# Mutating a nanobody against a Daphnia RNase H domain protein

The starting design was a 120-residue nanobody modelled against helices and a strand of an RNase H type-1 domain-containing protein from Daphnia. All structures and binding effects described here were predicted, not measured.

Target sequence: MYNQMHPDFTVDRNGYVIVYIDGACPGNGIQGARGGIGVWFGNNHPLNVSEPLRRHEFIHTNPTNQVAEIKAAIRACELLRNYGVERVVIFTDSQYLIDSITDWIFTWQSNGWRTYQGQPVVHKALYEELLFWTRDFDCVEWSHVPSHYNKADSLAKIGAESY

Starting nanobody: QVQLVESGGGLVQPGGSLRLSCAASGFTFSDHFMSWVRQAPGEGFEWVSSIFADGSIYDGDSAKGRFTTSRDDAKNTLYLQMSNLQPEDTGVYYCATLVPIGRGRLKWSWGQGTQVTVSS

Structure prediction before any mutation:
């Protein structure tokens, strides 16, 4: 049964739905720091997200930009799953997230989730959750955008300040 | 070249059991999470479960309490043990994994599927 209207997504030439994600963590790594996420599908798009990260979302870890960035990606995938989207390009200003999810994660899964220096990879569970949420797509592209061109930036910052 | 070959499907009565296997080659199986996905006649795809390289399992609603996903990295094989099968479980069952295809793209690679038929 088809009972949802497909929202007006911006789609690139190859049929990829375009989404921008960003995380913000004012006071990054300092006790009491706050986090926020932004997800941007278009100007005034009904699925745009500006939300705070809740304290339980980084229990046992310091709030960092990495947590916020991974959570923003997860939220984007969650939102798109209900609309039959098969191809998505996710724009982020985090080269670390891109390298992690497109390359390093395959080594980590085989070596017990350790960096090349032998330290445990931080945020294993979040990376596993992100991979899980990509299951509904035929293809996910991860693409870098400079931070001052990241359309999700203000949404993430507003989200971090929304308590 | 990633190759995934499902087997173990067949005809079974309601309440019965089947064990599906997926033989994998062309990649380092122990590095990849694996998923089971199914498609009922005339329907879209439904995710059944995923199992990660460290053994963590994420089950879809249809799998909870009835299906058990496992992997044997020494044999490069993914398994789905299905119990208490019902007619609504009829469909083609696929194994799948996520493969880098360059330029920051990840694509699901699928097997050809194995037919499961539960007839009353």
């Amino acid at each position: 049964m088809y009972n949802q209207m497909h929202p007006d997504f911006t789609v690139d030439r190859n049929g990829y739905v375009i989404v921008y994600i960003d995380g913000a963590c004012p006071g990054n790594g300092i006790q009491g720091a706050r986090g926020g996420i932004g997800v941007w599908f278009g100007n005034n798009h009904p699925l745009n997200v500006s939300e705070p990260l809740r304290r339980h979302e980084f229990i046992h870890t310091n709030p960092t930009n990495q947590v916020a960035e991974i959570k923003a990606a997860i939220r984007a995938c969650e939102l798109l799953r209900n609309y039959g989207v098969e191809r998505v390009v996710i724009f982020t200003d985090s080269q670390y997230l891109i390298d992690s999810i497109t390359d390093w994660i395959f080594t980590w899964q085989s070596n017990g989730w350790r960096t090349y220096q032998g330290q445990p990879v931080v945020h294993k569970a979040l990376y596993e959750e992100l991979l899980f949420w990509t299951r509904d797509f035929d293809c996910v592209e991860w693409s870098h955008v400079p931070s001052h061109y990241n359309k999700a930036d203000s949404l993430a910052k507003i989200g971090a300040e929304s308590y | 070249q990633v190759q995934l070959v499902e087997s173990g499907g067949g005809l079974v009565q309601p309440g019965g059991s089947l064990r599906l296997s997926c033989a994998a080659s062309g990649f380092t199986f122990s590095d990849h999470f694996m998923s089971w996905v199914r498609q009922a006649p005339g329907e879209g795809f439904e995710w059944v479960s995923s199992i990660f390289a460290d053994g963590s399992i994420y089950d879809g609603d249809s799998a909870k309490g009835r299906f058990t996903t496992s992997r044997d990295d020494a044999k490069n094989t993914l398994y789905l043990q299905m119990s208490n099968l019902q007619p609504e479980d009829t469909g083609v069952y696929y194994c799948a994994t996520l493969v880098p295809i360059g330029r920051g793209r990840l694509k699901w690679s699928w097997g050809q599927g194995t037919q499961v038929t539960v007839s009353s």

Numbering runs sequentially along each chain, without an antibody scheme. The binding loops CDR1 and CDR2, with framework Trp47, lay against the target's helices, around its Phe106, Glu128, Leu131 and Phe132. CDR3 formed backbone hydrogen bonds with target Asp138, Val140 and Trp142.

## Trial 1: F52Y and I101V

Phe52 in CDR2 rested against target Glu128 and Leu131, while Ile101 in CDR3 grazed target Cys139. The variant was predicted to bind worse than the starting design, which remained the running best. No reliable pose emerged to explain the loss.

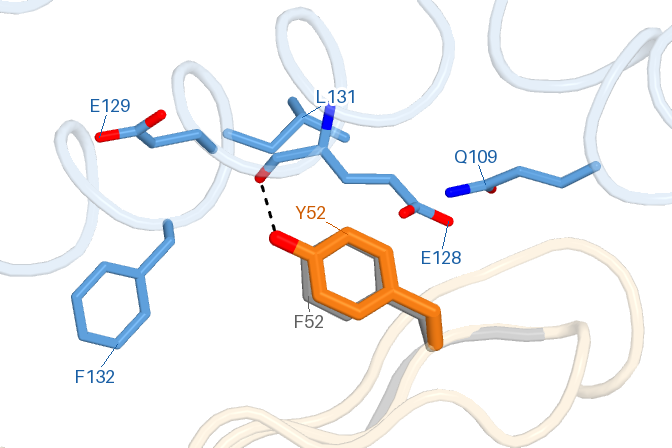
F52Y near target Glu128, Leu131 and Phe132, with the old side chain gray, the new one orange and target residues blue. Throughout, dashed lines are the polar contacts of just the one model drawn; the text goes by what most predictions agree on, which may be fewer bonds.

## Trial 2: S30M and D54S

Ser30 in CDR1 brushed target Gln109 and Ser110. Asp54 in CDR2 formed a salt bridge with target Lys124 but lay near the similarly charged target Glu128. The predicted outcome was a gain of affinity, and both mutations were kept.

Met30 packed against target Ser110, while binder Ser54 and Ser56 hydrogen-bonded to target Glu128. Replacing repulsion with hydrogen bonds plausibly outweighed the lost salt bridge, although Met30 may also have contributed.

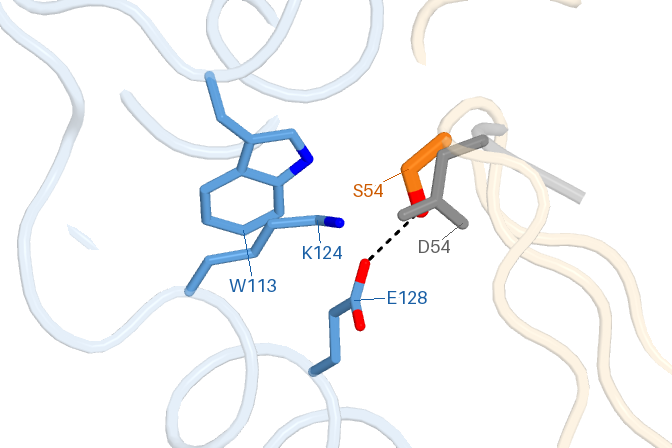
D54S beside target Trp113, Lys124 and Glu128.

## Trial 3: F33S

Phe33 in CDR1 lay against target Leu131, its backbone hydrogen-bonded to target Gln109. Calculations indicated that F33S strongly disfavored complex formation, so it was dropped. The variant could not be placed reliably; serine was probably too small and polar to cover the leucine.

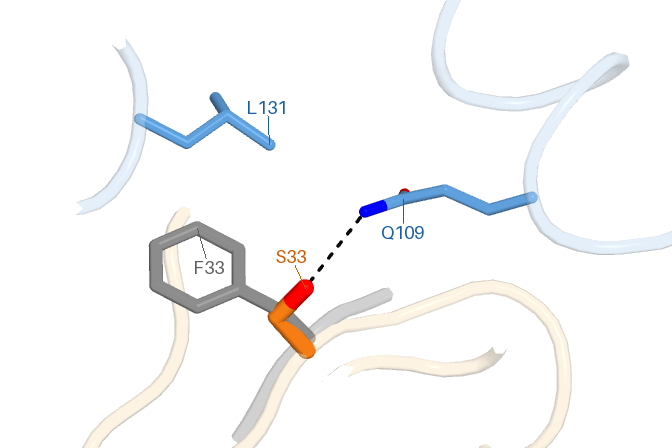
F33S beside target Gln109 and Leu131.

## Trial 4: L98R

Leu98 in CDR3 lightly touched target Phe106, Leu131 and Thr134. Incorporating L98R was predicted to reduce affinity sharply, and leucine stayed. No dependable pose resulted, perhaps because a long, charged side chain fitted poorly beside this largely nonpolar patch.

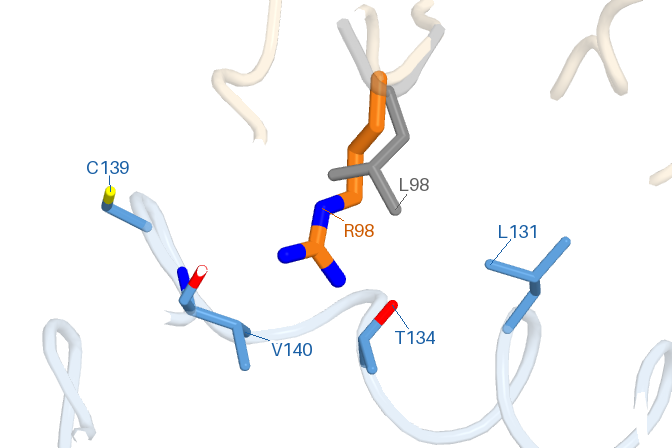
L98R laid onto the earlier pose, near target Leu131, Thr134, Cys139 and Val140.

## Trial 5: A53S

Ala53 in CDR2 sat against target Gln109. By prediction, A53S made binding stronger, and it joined the running best. Ser53 only skimmed that glutamine and some packing elsewhere disappeared, so these contacts did not explain the gain.

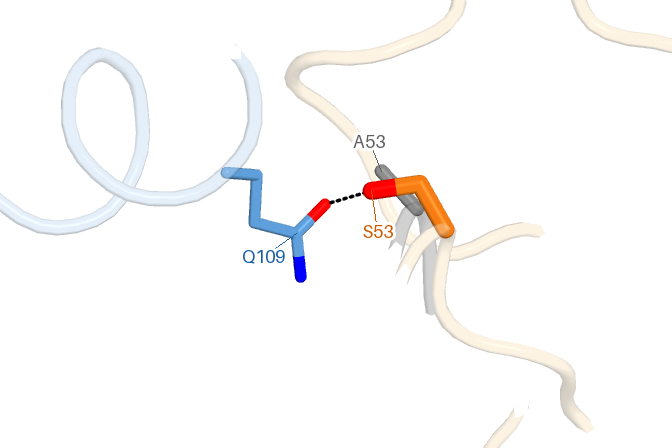
A53S beside target Gln109.

## Trial 6: P100I and L106F

Pro100 and Leu106 in CDR3 both contacted the target's Phe106, and the leucine's backbone paired with target Val140. The variant was predicted to bind far worse and was discarded.

The nanobody adopted a different pose. Its Ile100 met target Ile105, Phe106 and Gln109, while its new phenylalanine met target Leu131 and lacked the backbone pairing. The original arrangement may not have accommodated the larger side chains.

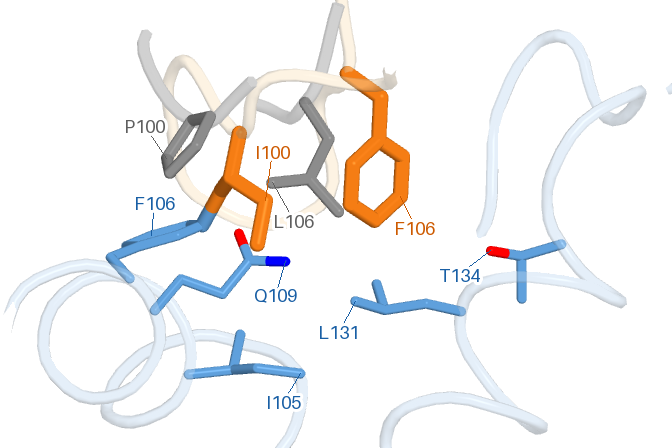
L106F and P100I near target Ile105, Phe106 and Leu131, with the old binder laid onto the new pose.

## Trial 7: M30E and R105K

Met30 in CDR1 touched target Ser110. Arg105 in CDR3 lay along target Cys139 and Glu141, forming a salt bridge with the latter. The prediction was a loss of affinity, and neither mutation was kept.

Glu30 still touched the serine, but Lys105 lost the salt bridge and cysteine contact. Lysine's shorter reach was a possible cause, though it was not tested alone.

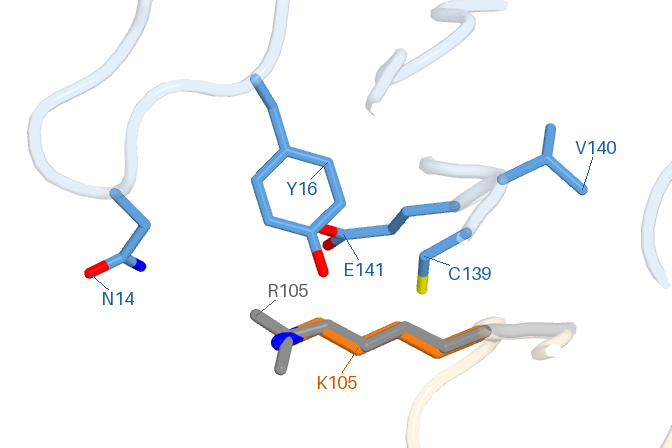
R105K near target Tyr16, Cys139 and Glu141.

## Trial 8: F33I

Phe33 in CDR1 covered target Leu131. Calculations indicated that F33I greatly disfavored binding, leaving the running best unchanged. Without a trustworthy pose the cause remained unclear; nonpolar character alone was apparently insufficient in this background.

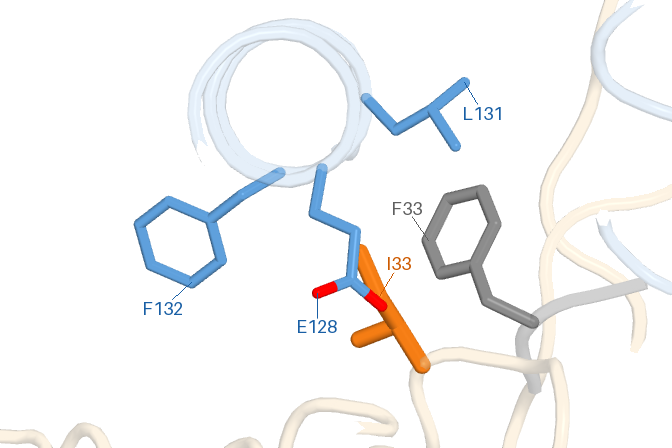
F33I near target Glu128, Leu131 and Phe132.

## Trial 9: S56R and R105Y

Ser56 in CDR2 hydrogen-bonded to target Glu128, and Arg105 in CDR3 paired with target Glu141. Together, the mutations were expected to reduce affinity severely, and both were rejected. The pose was uncertain. Tyrosine could not preserve the salt bridge, and Arg56 may have crowded its surroundings.

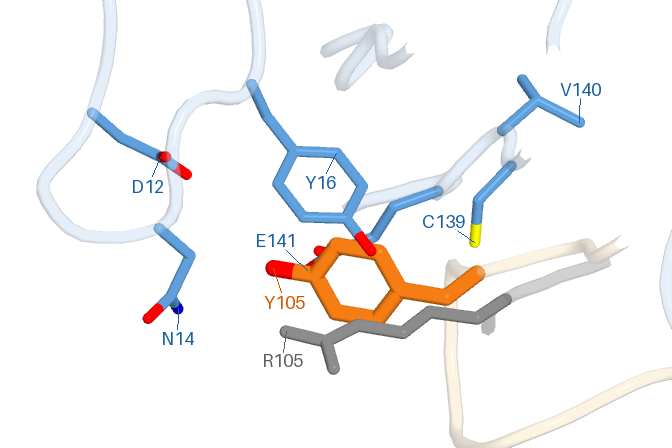
R105Y laid onto the earlier pose, near target Tyr16, Cys139 and Glu141.

## Trial 10: S56T and Y58F

In CDR2, Ser56 hydrogen-bonded to target Glu128 and Tyr58 leaned on target Phe132. As modelled, the pair made binding stronger and was carried forward.

Thr56 kept the hydrogen bond, Phe58 kept the aromatic contact, and both packed against target Glu128. A closer fit around that glutamate may have helped, though neither mutation could be credited separately.

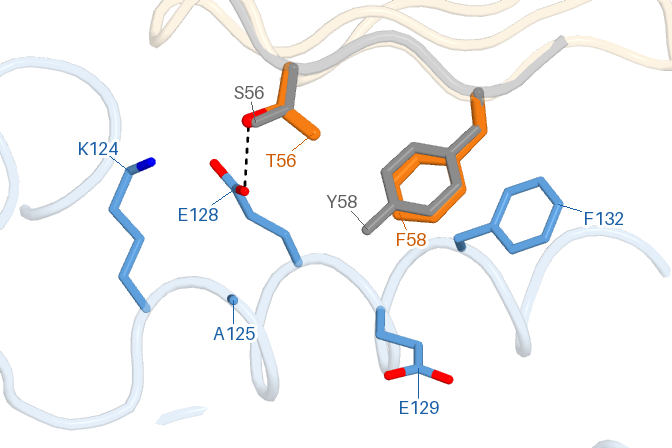
Y58F and S56T near target Glu128 and Phe132.

## Trial 11: H32L and G104R

His32 in CDR1 contacted target Phe106, while Gly104 in CDR3 shared a backbone hydrogen bond with target Trp142. The variant was predicted to bind much worse and was set aside.

Leu32 reached target Ile105, Phe106, Gln109 and Leu131, and Arg104 added packing against the tryptophan. However, binder Met30 and Asp31 lost contacts, suggesting that local gains came at the cost of seating CDR1.

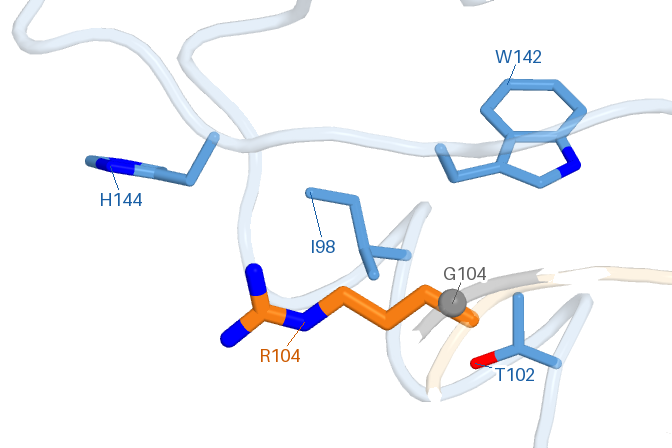
G104R near target Thr102, Trp142 and His144.

## Trial 12: G104R and K107G

In CDR3, Gly104 bonded to the backbone of target Trp142, while Lys107 formed a salt bridge with target Asp138 and touched target Cys139. The computed outcome was a large loss of affinity, so neither mutation was retained.

No convincing pose was found. Both variants containing G104R fared poorly, casting suspicion on it, but removing the lysine's charge could also have mattered.

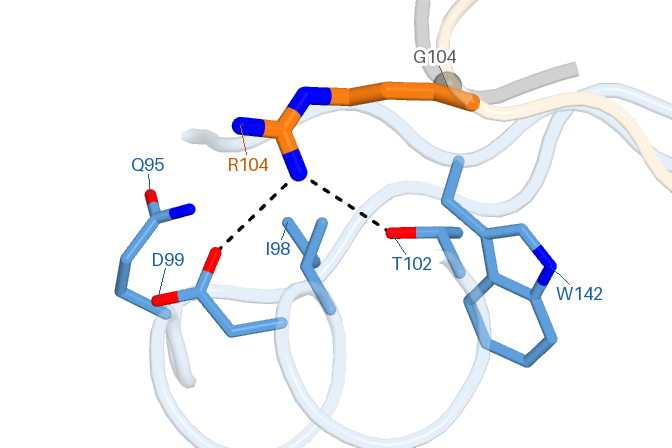
G104R near target Ile98, Asp99 and Trp142.

## Trial 13: D31R and L106V

Asp31 in CDR1 touched target Phe106 and hydrogen-bonded to target Gln109 and Ser110. Leu106 in CDR3 packed against target Phe106 and Val140. Calculations indicated that the pair strongly disfavored association, and the running best stood.

Arg31 traded the serine hydrogen bond for packing. Val106 kept its backbone pairing but no longer reached the target's Phe106, a plausible source of the loss.

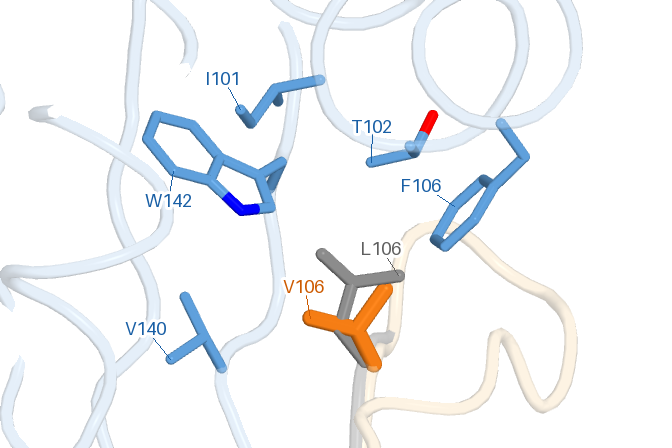
L106V near target Phe106, Val140 and Trp142.

## Trial 14: D31R and F33I

In CDR1, Asp31 contacted target Phe106, Gln109 and Ser110, and Phe33 contacted target Gln109 and Leu131. Incorporating both mutations was predicted to boost affinity, giving a new running best.

Arg31 packed against target Phe106 and Ser110, and Ile33 preserved its predecessor's contacts. Binder Trp108 gained a hydrogen bond to target Thr134 but lost one to target Phe137. Since F33I alone had been harmful, its effect probably depended on Arg31 or the intervening CDR2 mutations; the contacts did not show how.

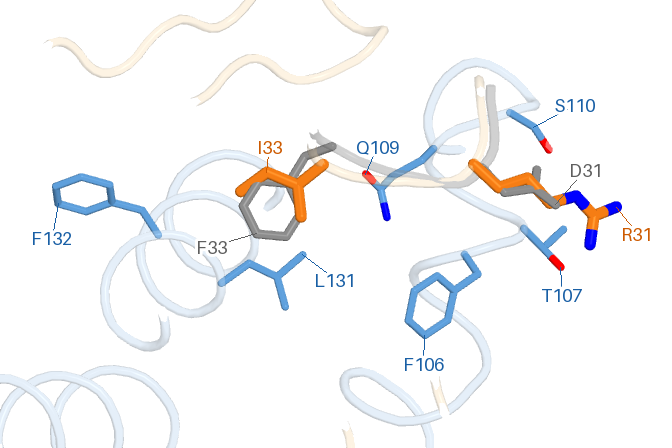
D31R and F33I near target Phe106, Gln109, Ser110 and Leu131.

## Trial 15: L106T

Leu106 in CDR3 rested against the target's Phe106 and paired with the backbone of target Val140. By prediction, L106T made binding weaker, and leucine was retained. Like valine, threonine kept the backbone bond but lost the aromatic contact, probably because it was too short.

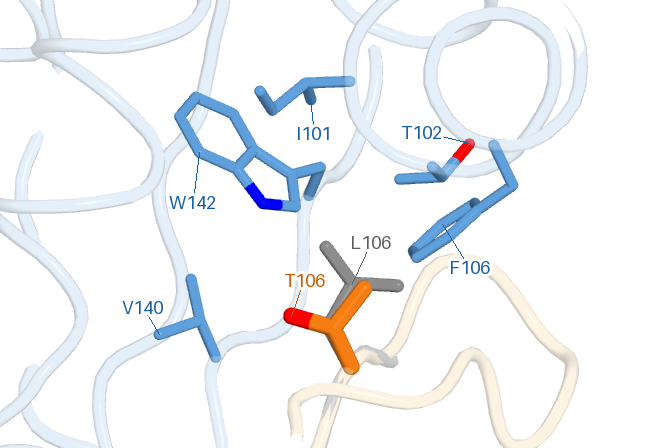
L106T near target Phe106, Val140 and Trp142.

## The combined mutations

The overall best carried S30M, D31R, F33I, A53S, D54S, S56T and Y58F and was predicted to bind far better than the start. In its confidently modelled interface, Ser53 hydrogen-bonded to the backbone of target Gln109, a possible clue to trial 5.

Final nanobody: QVQLVESGGGLVQPGGSLRLSCAASGFTFMRHIMSWVRQAPGEGFEWVSSIFSSGTIFDGDSAKGRFTTSRDDAKNTLYLQMSNLQPEDTGVYYCATLVPIGRGRLKWSWGQGTQVTVSS

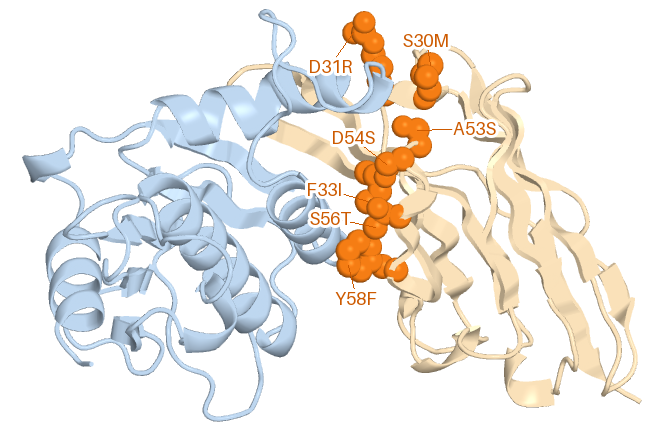
The final complex, with the target pale blue, the binder pale orange and mutated side chains as orange spheres.

## What the predictions favor

Along the target's strand, the predictions favor a CDR3 that pairs backbones through Gly104, Leu106 and Trp108, with Arg105 and Lys107 meeting target Glu141 and Asp138. On the helices, they favor covering target Phe106 with binder Arg31, His32, Pro100 and Leu106, and target Leu131 and Phe132 with nonpolar Ile33, Trp47, Phe52 and Phe58. Small hydroxyl side chains suit binder positions 53, 54 and 56, facing target Gln109 and Glu128.

The predictions discourage serine at binder position 33, arginine at 98 and shorter side chains at 106. Less certainly, because the mutations came in pairs, they discourage an acid at 54, enlarging 100 and 106 together, and replacing Gly104 or Arg105. Isoleucine at 33 was favored only alongside other mutations and should not be assumed to transfer alone.